# Mutating a minibinder against acetyltransferase YpeA

The surface of YpeA covered by the binder comprised the N-terminal segment, an exposed strand edge and an adjacent helix bearing aromatic and acidic side chains. All structures and effects described here came from a predictive model, not from measurement, and real binding may differ.

The target, from Pseudomonadota: MSVEDETAIVPFEEQFRQDVLALWTKCGLVRAWNDPGKDIDRKLTDRNGRFPVLLVGKRVVGSVMVSYDGHRGSVYYLAVDPEFQGRGFGKQLMEYCETFLLEIGCPKINLFVRSDNEAVLRFYEDLGFSQDAAMPLGKRLIPDD

The 80-residue starting binder: SKEEKEAKEFLREMYETAEKYEAISSKSEKFGKRFEKAIDYIIKNYPELKEKAEKARKQYRRSKLILASGFKELAEEFLK

Modelled complex:
């Protein structure tokens, strides 16, 4: 329950799928060669994580994917509708992620931010994140189309 | 007692919310006072529920957010 008018953090349900995809597009999280619907499908098989959606009234205004791999927590697809930014919704979604991960014994969250995105870096710094002394490395196992 | 009735009323309201949500979240001072009072009552009078009640309190005090699933369990046991 939220005291702010009509806001709620609820589990993802199939009725929200198209609105979540639209939200991700608005937030610049979808690339032309990606299929974000497959990312949702994969997340729905994740028994160790959560996929909350933030509603204002009946509107999907935010989302986040959170998981724990037995060692660290991770966050992906944190999104807040640009028309609703500046109201603390991103912070609220991240507070959910932290509370969930703490409950299951996870000691640390890792996430990635594009190095040229100062606004998002500042957002996470205000939440207590800091840059690790580590080089992120990736290897694609299934080629994008 | 008055305090027990108030705690049961609060937990009943929150149980209904917890069934629909992933989290209960409120910055309201009124909510916070009701929550703390109910948790104090439970810890004092229901030692078997103390651990669950303290967990909810710790979550709330950290971020004003409580995981719905754990709070639902607390409410179910308290309202039996």
């Amino acid at each position: 329950m939220s005291v702010e008018d009509e806001t709620a953090i609820v589990p993802f349900e199939e009725q929200f799928r198209q609105d979540v995809l639209a939200l991700w597009t608005k937030c610049g999280l979808v690339r032309a060669w990606n299929d974000p619907g497959k990312d949702i499908d994969r997340k729905l098989t994740d028994r160790n994580g959560r996929f909350p959606v933030l509603l204002v009234g009946k509107r999907v205004v935010g989302s986040v994917m959170v998981s724990y791999d037995g060692h660290r927590g991770s966050v992906y697809y944190l999104a807040v509708d640009p028309e609703f930014q500046g109201r603390g919704f991103g912070k609220q979604l991240m507070e959910y992620c932290e509370t969930f991960l703490l409950e299951i014994g996870c000691p640390k969250i890792n996430l990635f931010v594009r190095s040229d995105n100062e606004a998002v870096l500042r957002f996470y710094e205000d939440l207590g994140f800091s840059q690790d002394a580590a080089m992120p490395l990736g290897k694609r196992l299934i080629p994008d189309d | 007692s008055k305090e027990e009735k108030e705690a049961k009323e609060f937990l009943r309201e929150m149980y209904e919310t917890a069934e629909k949500y992933e989290a209960i979240s409120s910055k309201s001072e009124k909510f916070g006072k009701r929550f703390e009072k109910a948790i104090d009552y439970i810890i004092k009078n229901y030692p078997e529920l103390k651990e669950k009640a303290e967990k909810a309190r710790k979550q709330y005090r950290r971020s004003k957010l409580i995981l719905a699933s754990g709070f639902k369990e607390l409410a179910e046991e308290f309202l039996k």

Each mutant was made from the best design so far, and its mutations were discarded unless described as kept. Mutated positions always belong to the binder.

## S25I

S25, in the binder's first strand, hydrogen-bonded to target Q92 and paired backbones with target S2. The model suggested that isoleucine might render the binder far less potent than the starting design. No reliable pose emerged, possibly because this arrangement depended on the serine's polar contacts.

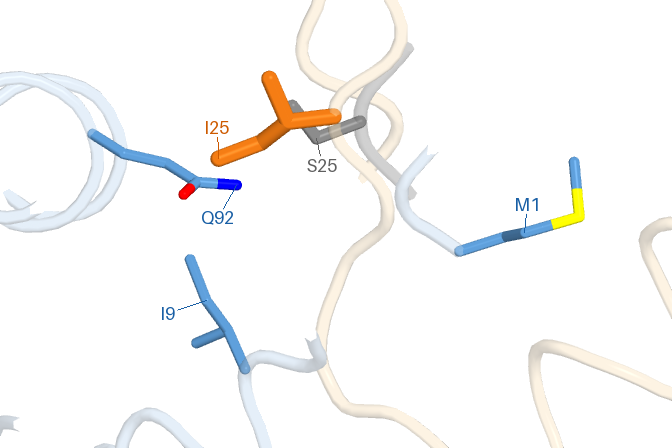
S25I overlaid on the earlier pose, with the old side chain gray, the new one orange, and target M1, I9 and Q92 blue. These views use one predicted model apiece and draw its polar contacts as dashes; the text goes by what most predictions agree on, which may be fewer bonds.

## E22I/S25L/G70L

Binder E22 paired backbones with target I9, touched I9, V10, P11 and Y96, and hydrogen-bonded to Y96. It changed alongside S25 and G70, a loop residue without lasting contact. This mutant was predicted to underperform the starting design badly. It could not be placed confidently, and no single mutation could be blamed.

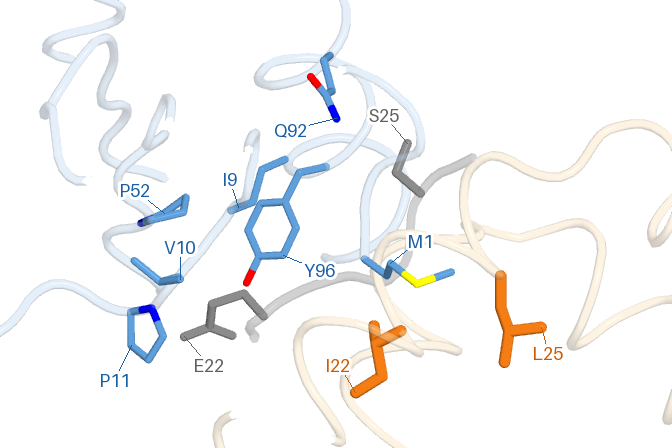
E22I/S25L overlaid on the earlier pose, near target I9, V10, P11, Q92 and Y96.

## E22F

Here E22 alone was replaced, giving up its hydrogen bond to target Y96. The computed stability of the complex was about unchanged. Phenylalanine additionally reached target R50 and P52, and the pose shifted, pairing binder A23 and S25 with the backbone of target I9 and T7. Losses, including the salt bridge from binder K55 to target E103, may have offset these gains.

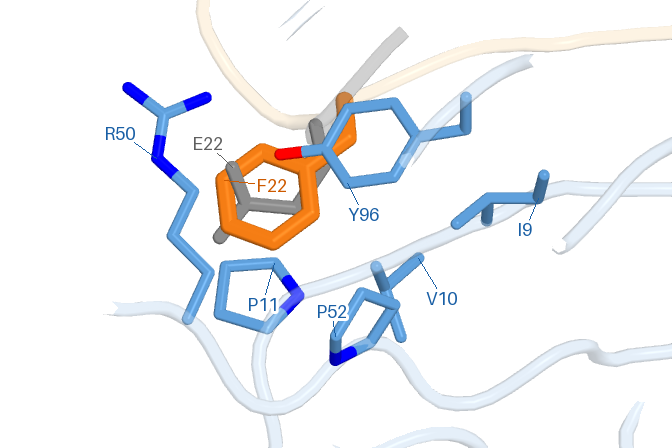
E22F among target I9, V10, P11, R50, P52 and Y96.

## Y21K

Y21, just before the first strand, lay against target A8 and V10. Lysine made predicted binding worse. The pose became uncertain, perhaps because a flexible, charged chain covered these nonpolar residues less well than a ring.

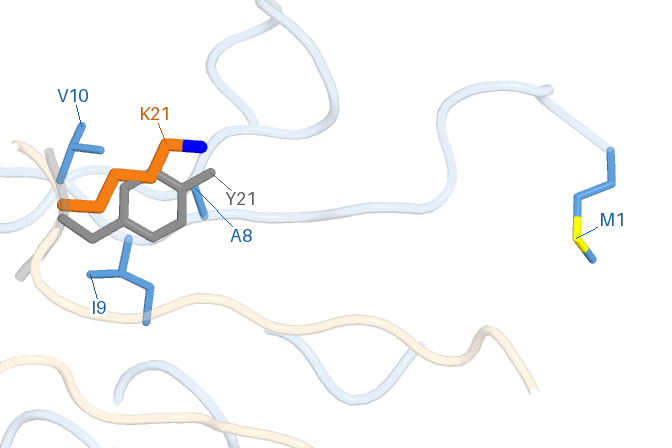
Y21K beside target M1, A8, I9 and V10.

## K27Q

The loop residue K27 had no persistent target partner. With glutamine, the design was modelled as a far poorer binder than the start. No dependable pose was found, and the contacts did not explain why.

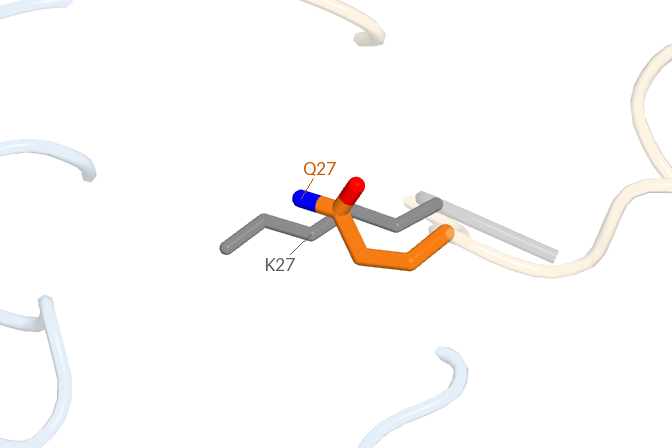
K27Q overlaid on the earlier pose, with no target residue close enough to draw.

## A23M/R62Q/S63K

Binder A23 touched target Y96. In the third helix, R62 formed a salt bridge with target E98 and touched L102, while S63 met target E95. The mutant was expected to bind far less avidly than the start. Its placement was unresolved, and either crowding or the lost charge pair could have contributed.

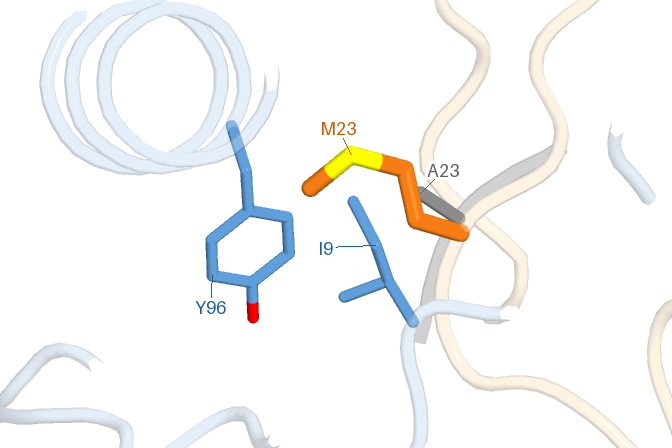
A23M overlaid on the earlier pose, near target I9 and Y96.

## E22F/S25I/L67I

Two earlier first-strand mutations were combined with a change at L67, which rested on target Y96, T99, F100 and E103 from the second strand. Predictions suggested that the trio might render the binder more potent than the start, and it became the best design so far.

The pose shifted, pairing binder A23 and I25 with the backbone of target I9 and T7. F22 reached target R50 and P52, I25 nestled against target T7, I9, L54 and Q92, and I67 retained only target Y96 and T99. Plausibly, the strand alignment seen with E22F gave I25 a niche it had lacked alone, although L67I's share was not isolated.

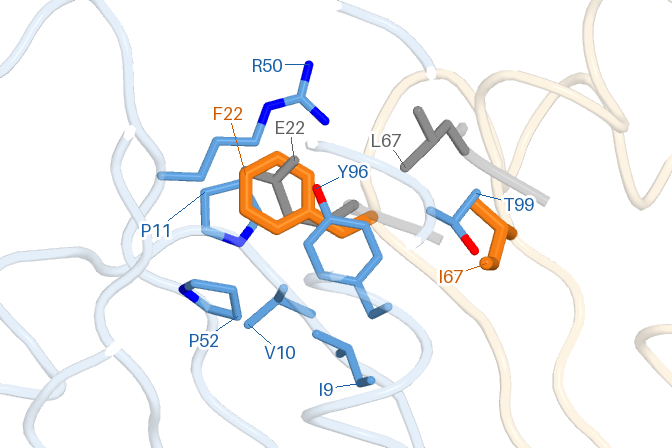
E22F/L67I with target I9, P11, R50, P52, Y96 and T99.

## Q59F

Q59, in the third helix, now hydrogen-bonded to target E95. The phenylalanine mutant roughly matched the best design so far in predicted binding. Its ring lay on target E95 and T99, apparently trading a hydrogen bond for packing of similar worth.

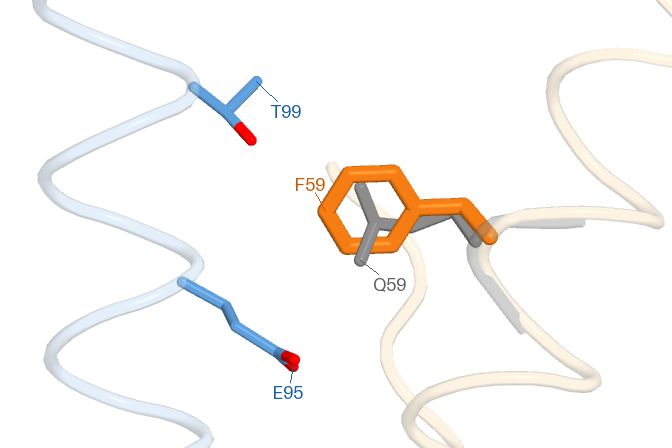
Q59F beside target E95 and T99.

## F31D/Q59H/L65R

F31, in the second helix, had no stable contact at this stage, whereas Q59 and second-strand L65 both met target E95. The computed outcome was a greatly destabilized complex. No trustworthy pose remained, and putting charges at hydrophobic positions may have disturbed the fold or the interface.

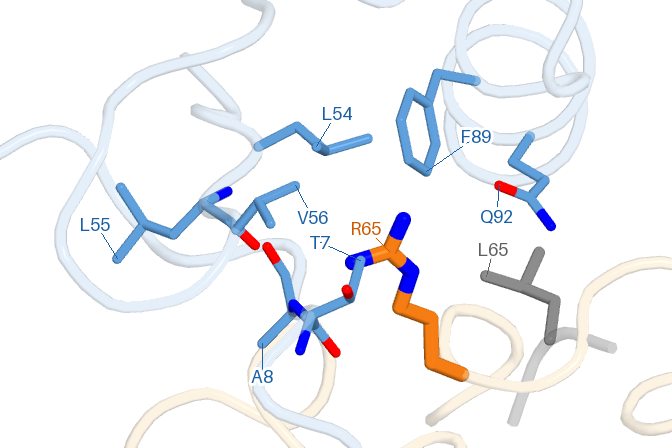
L65R overlaid on the earlier pose, near target T7, L54, F89 and Q92.

## S69D

The loop residue S69 hydrogen-bonded to target E103. Aspartate made predicted binding far better and was kept. D69 formed a salt bridge with target R50, while binder K55 regained its bridge to target E103 and binder S63 lost a hydrogen bond to target E95. These complementary charge pairs probably accounted for the gain.

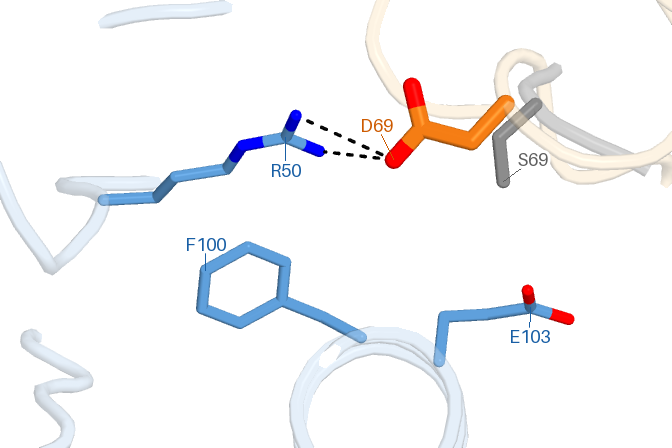
S69D with target R50, F100 and E103.

## A18F

A18, in the first helix, made no sustained contact with the target. With phenylalanine, the design was modelled as a likely better binder, and the mutation was carried forward. F18 also lacked a steady partner, so direct contacts did not explain the result. The effect may have been indirect: among other shifts, binder S63 recovered its bond to target E95 and binder D69 touched target E103.

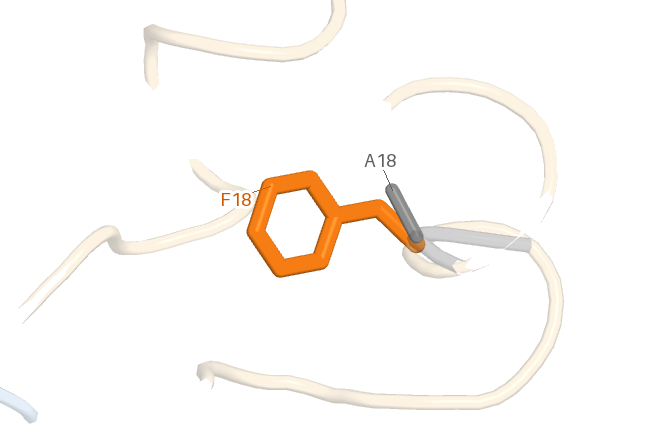
A18F, with no target residue near enough to draw.

## A23M/F31V/I67A

Binder A23 paired with and touched target I9, F31 now met target M1, and I67 covered target Y96 and T99. The mutant was expected to bind far less avidly than the best design so far. It had no convincing pose, perhaps through added bulk at position 23 or lost packing at the others.

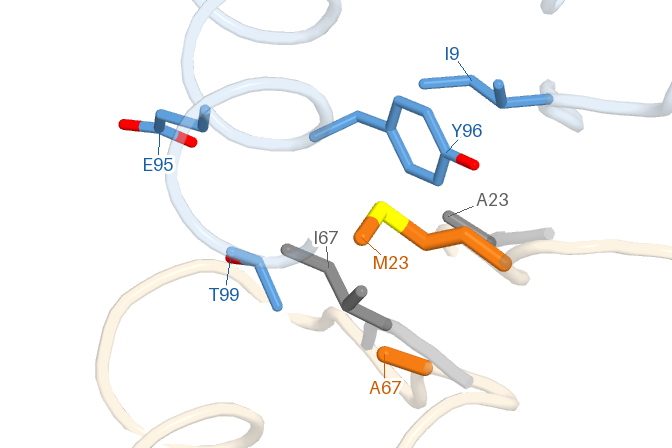
A23M/I67A with target I9, E95, Y96 and T99.

## S63E

Binder S63 hydrogen-bonded to target E95 and made a backbone hydrogen bond with Q92. The model indicated that glutamate might render the binder far less potent. E63 gained a salt bridge to target K91 but sat close to E95, where repulsion probably outweighed the new attraction.

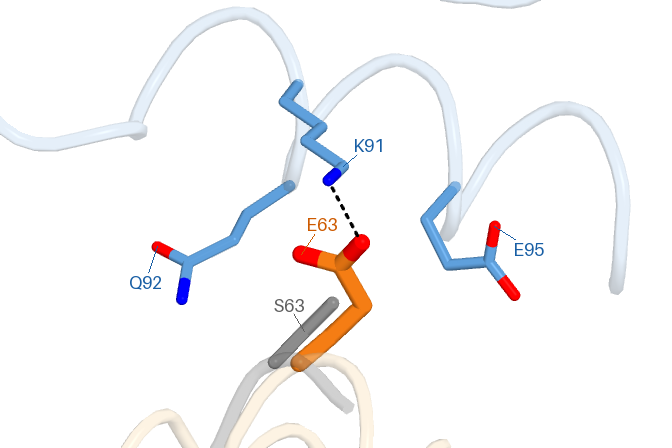
S63E among target K91, Q92 and E95.

## G70D

Binder G70 only grazed target E103. The aspartate mutant was predicted to underperform the best design so far. D70 brought negative charge near target E103, which lost its bridge to binder K55. Repulsion was the likely cause, just one position from where aspartate had helped.

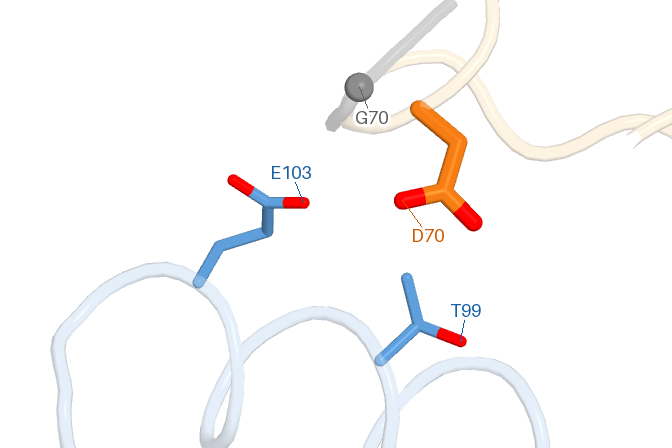
G70D near target T99 and E103.

## F22E

This reversion removed the ring lying on target I9, V10, P11, R50, P52 and Y96. Its computed effect was to destabilize the complex. Glutamate preserved the backbone pairing and hydrogen-bonded to target Y96, but lost V10, R50 and P52. Broad aromatic packing thus seemed valuable here, although E22F alone had been neutral in the starting design.

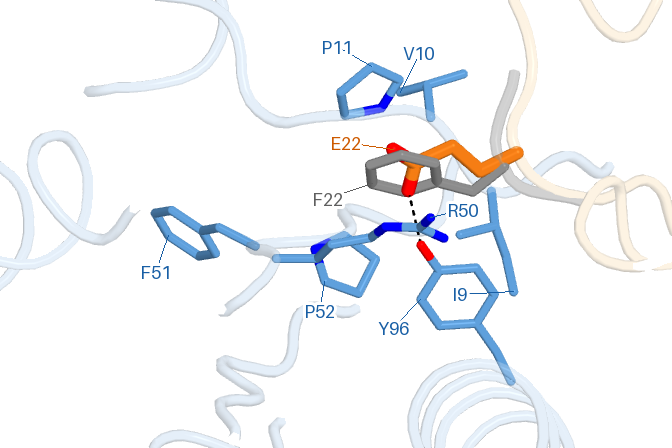
F22E among target I9, V10, P11, R50, P52 and Y96.

## Y21Q/L65F/I67L

Binder Y21 covered target A8 and V10, L65 touched target Q92, and I67 met target Y96 and T99. The mutant was modelled as a far poorer binder than the best design so far, with no well-defined pose. Removing the tyrosine echoed Y21K, but the second-strand mutations could equally have mattered.

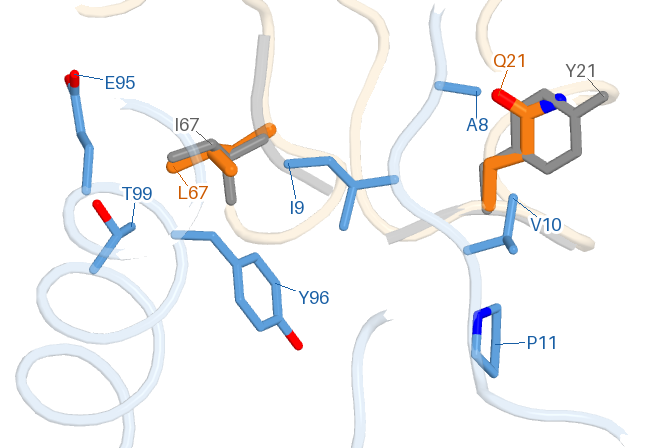
Y21Q/I67L with target A8, V10, Y96 and T99.

## T17V

T17, in the first helix, leaned on target V3. The valine mutant was expected to bind about as avidly as the best design so far. Similar in shape to threonine, valine held the same contact, suggesting that the hydroxyl mattered little.

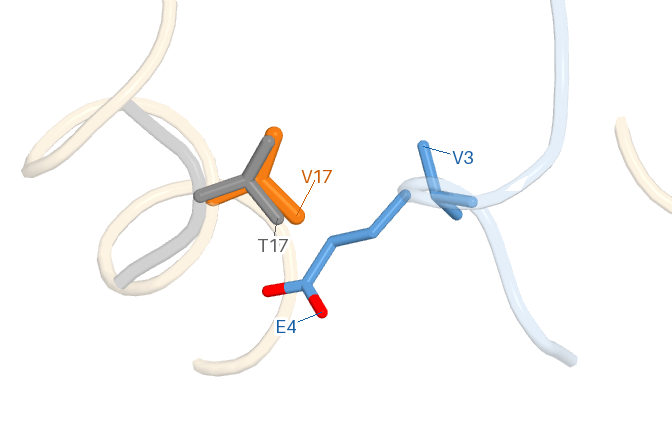
T17V beside target V3 and E4.

## The final design and the target's preferences

The best design overall carried A18F/E22F/S25I/L67I/S69D and was predicted, with a confident interface, to bind far better than the start.

Its sequence: SKEEKEAKEFLREMYETFEKYFAIISKSEKFGKRFEKAIDYIIKNYPELKEKAEKARKQYRRSKLIIADGFKELAEEFLK

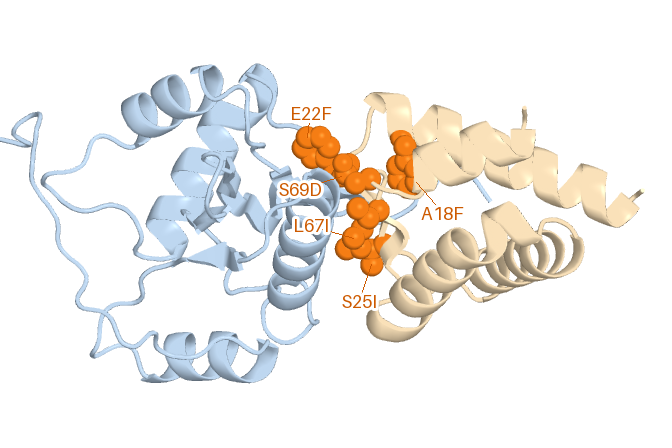
The final complex, with the target pale blue, the binder pale orange and side chains differing from the start as orange spheres.

The predictions favored a binder strand paired with the backbone of target T7 and I9. On that strand they favored an aromatic residue at 22, spanning target P11, P52 and Y96, and isoleucine at 25, which succeeded only alongside F22 and I67. Around it, tyrosine at 21 covered target A8 and V10, isoleucine at 67 lay on the target helix, and phenylalanine at 18 helped without steady contact.

The predictions also favored matched charges: an acid at binder position 69 for target R50, lysine at 55 for target E103, and a small, neutral hydrogen-bonding residue at 63. Positions 17 and 59 tolerated the single changes tried. Disfavored were acids at 63 or 70, beside target glutamates, as well as lysine at 21 and, for unclear reasons, glutamine at 27. Methionine at 23 and replacements at 31 and 65 remained suspect, having appeared only in combinations that fared poorly.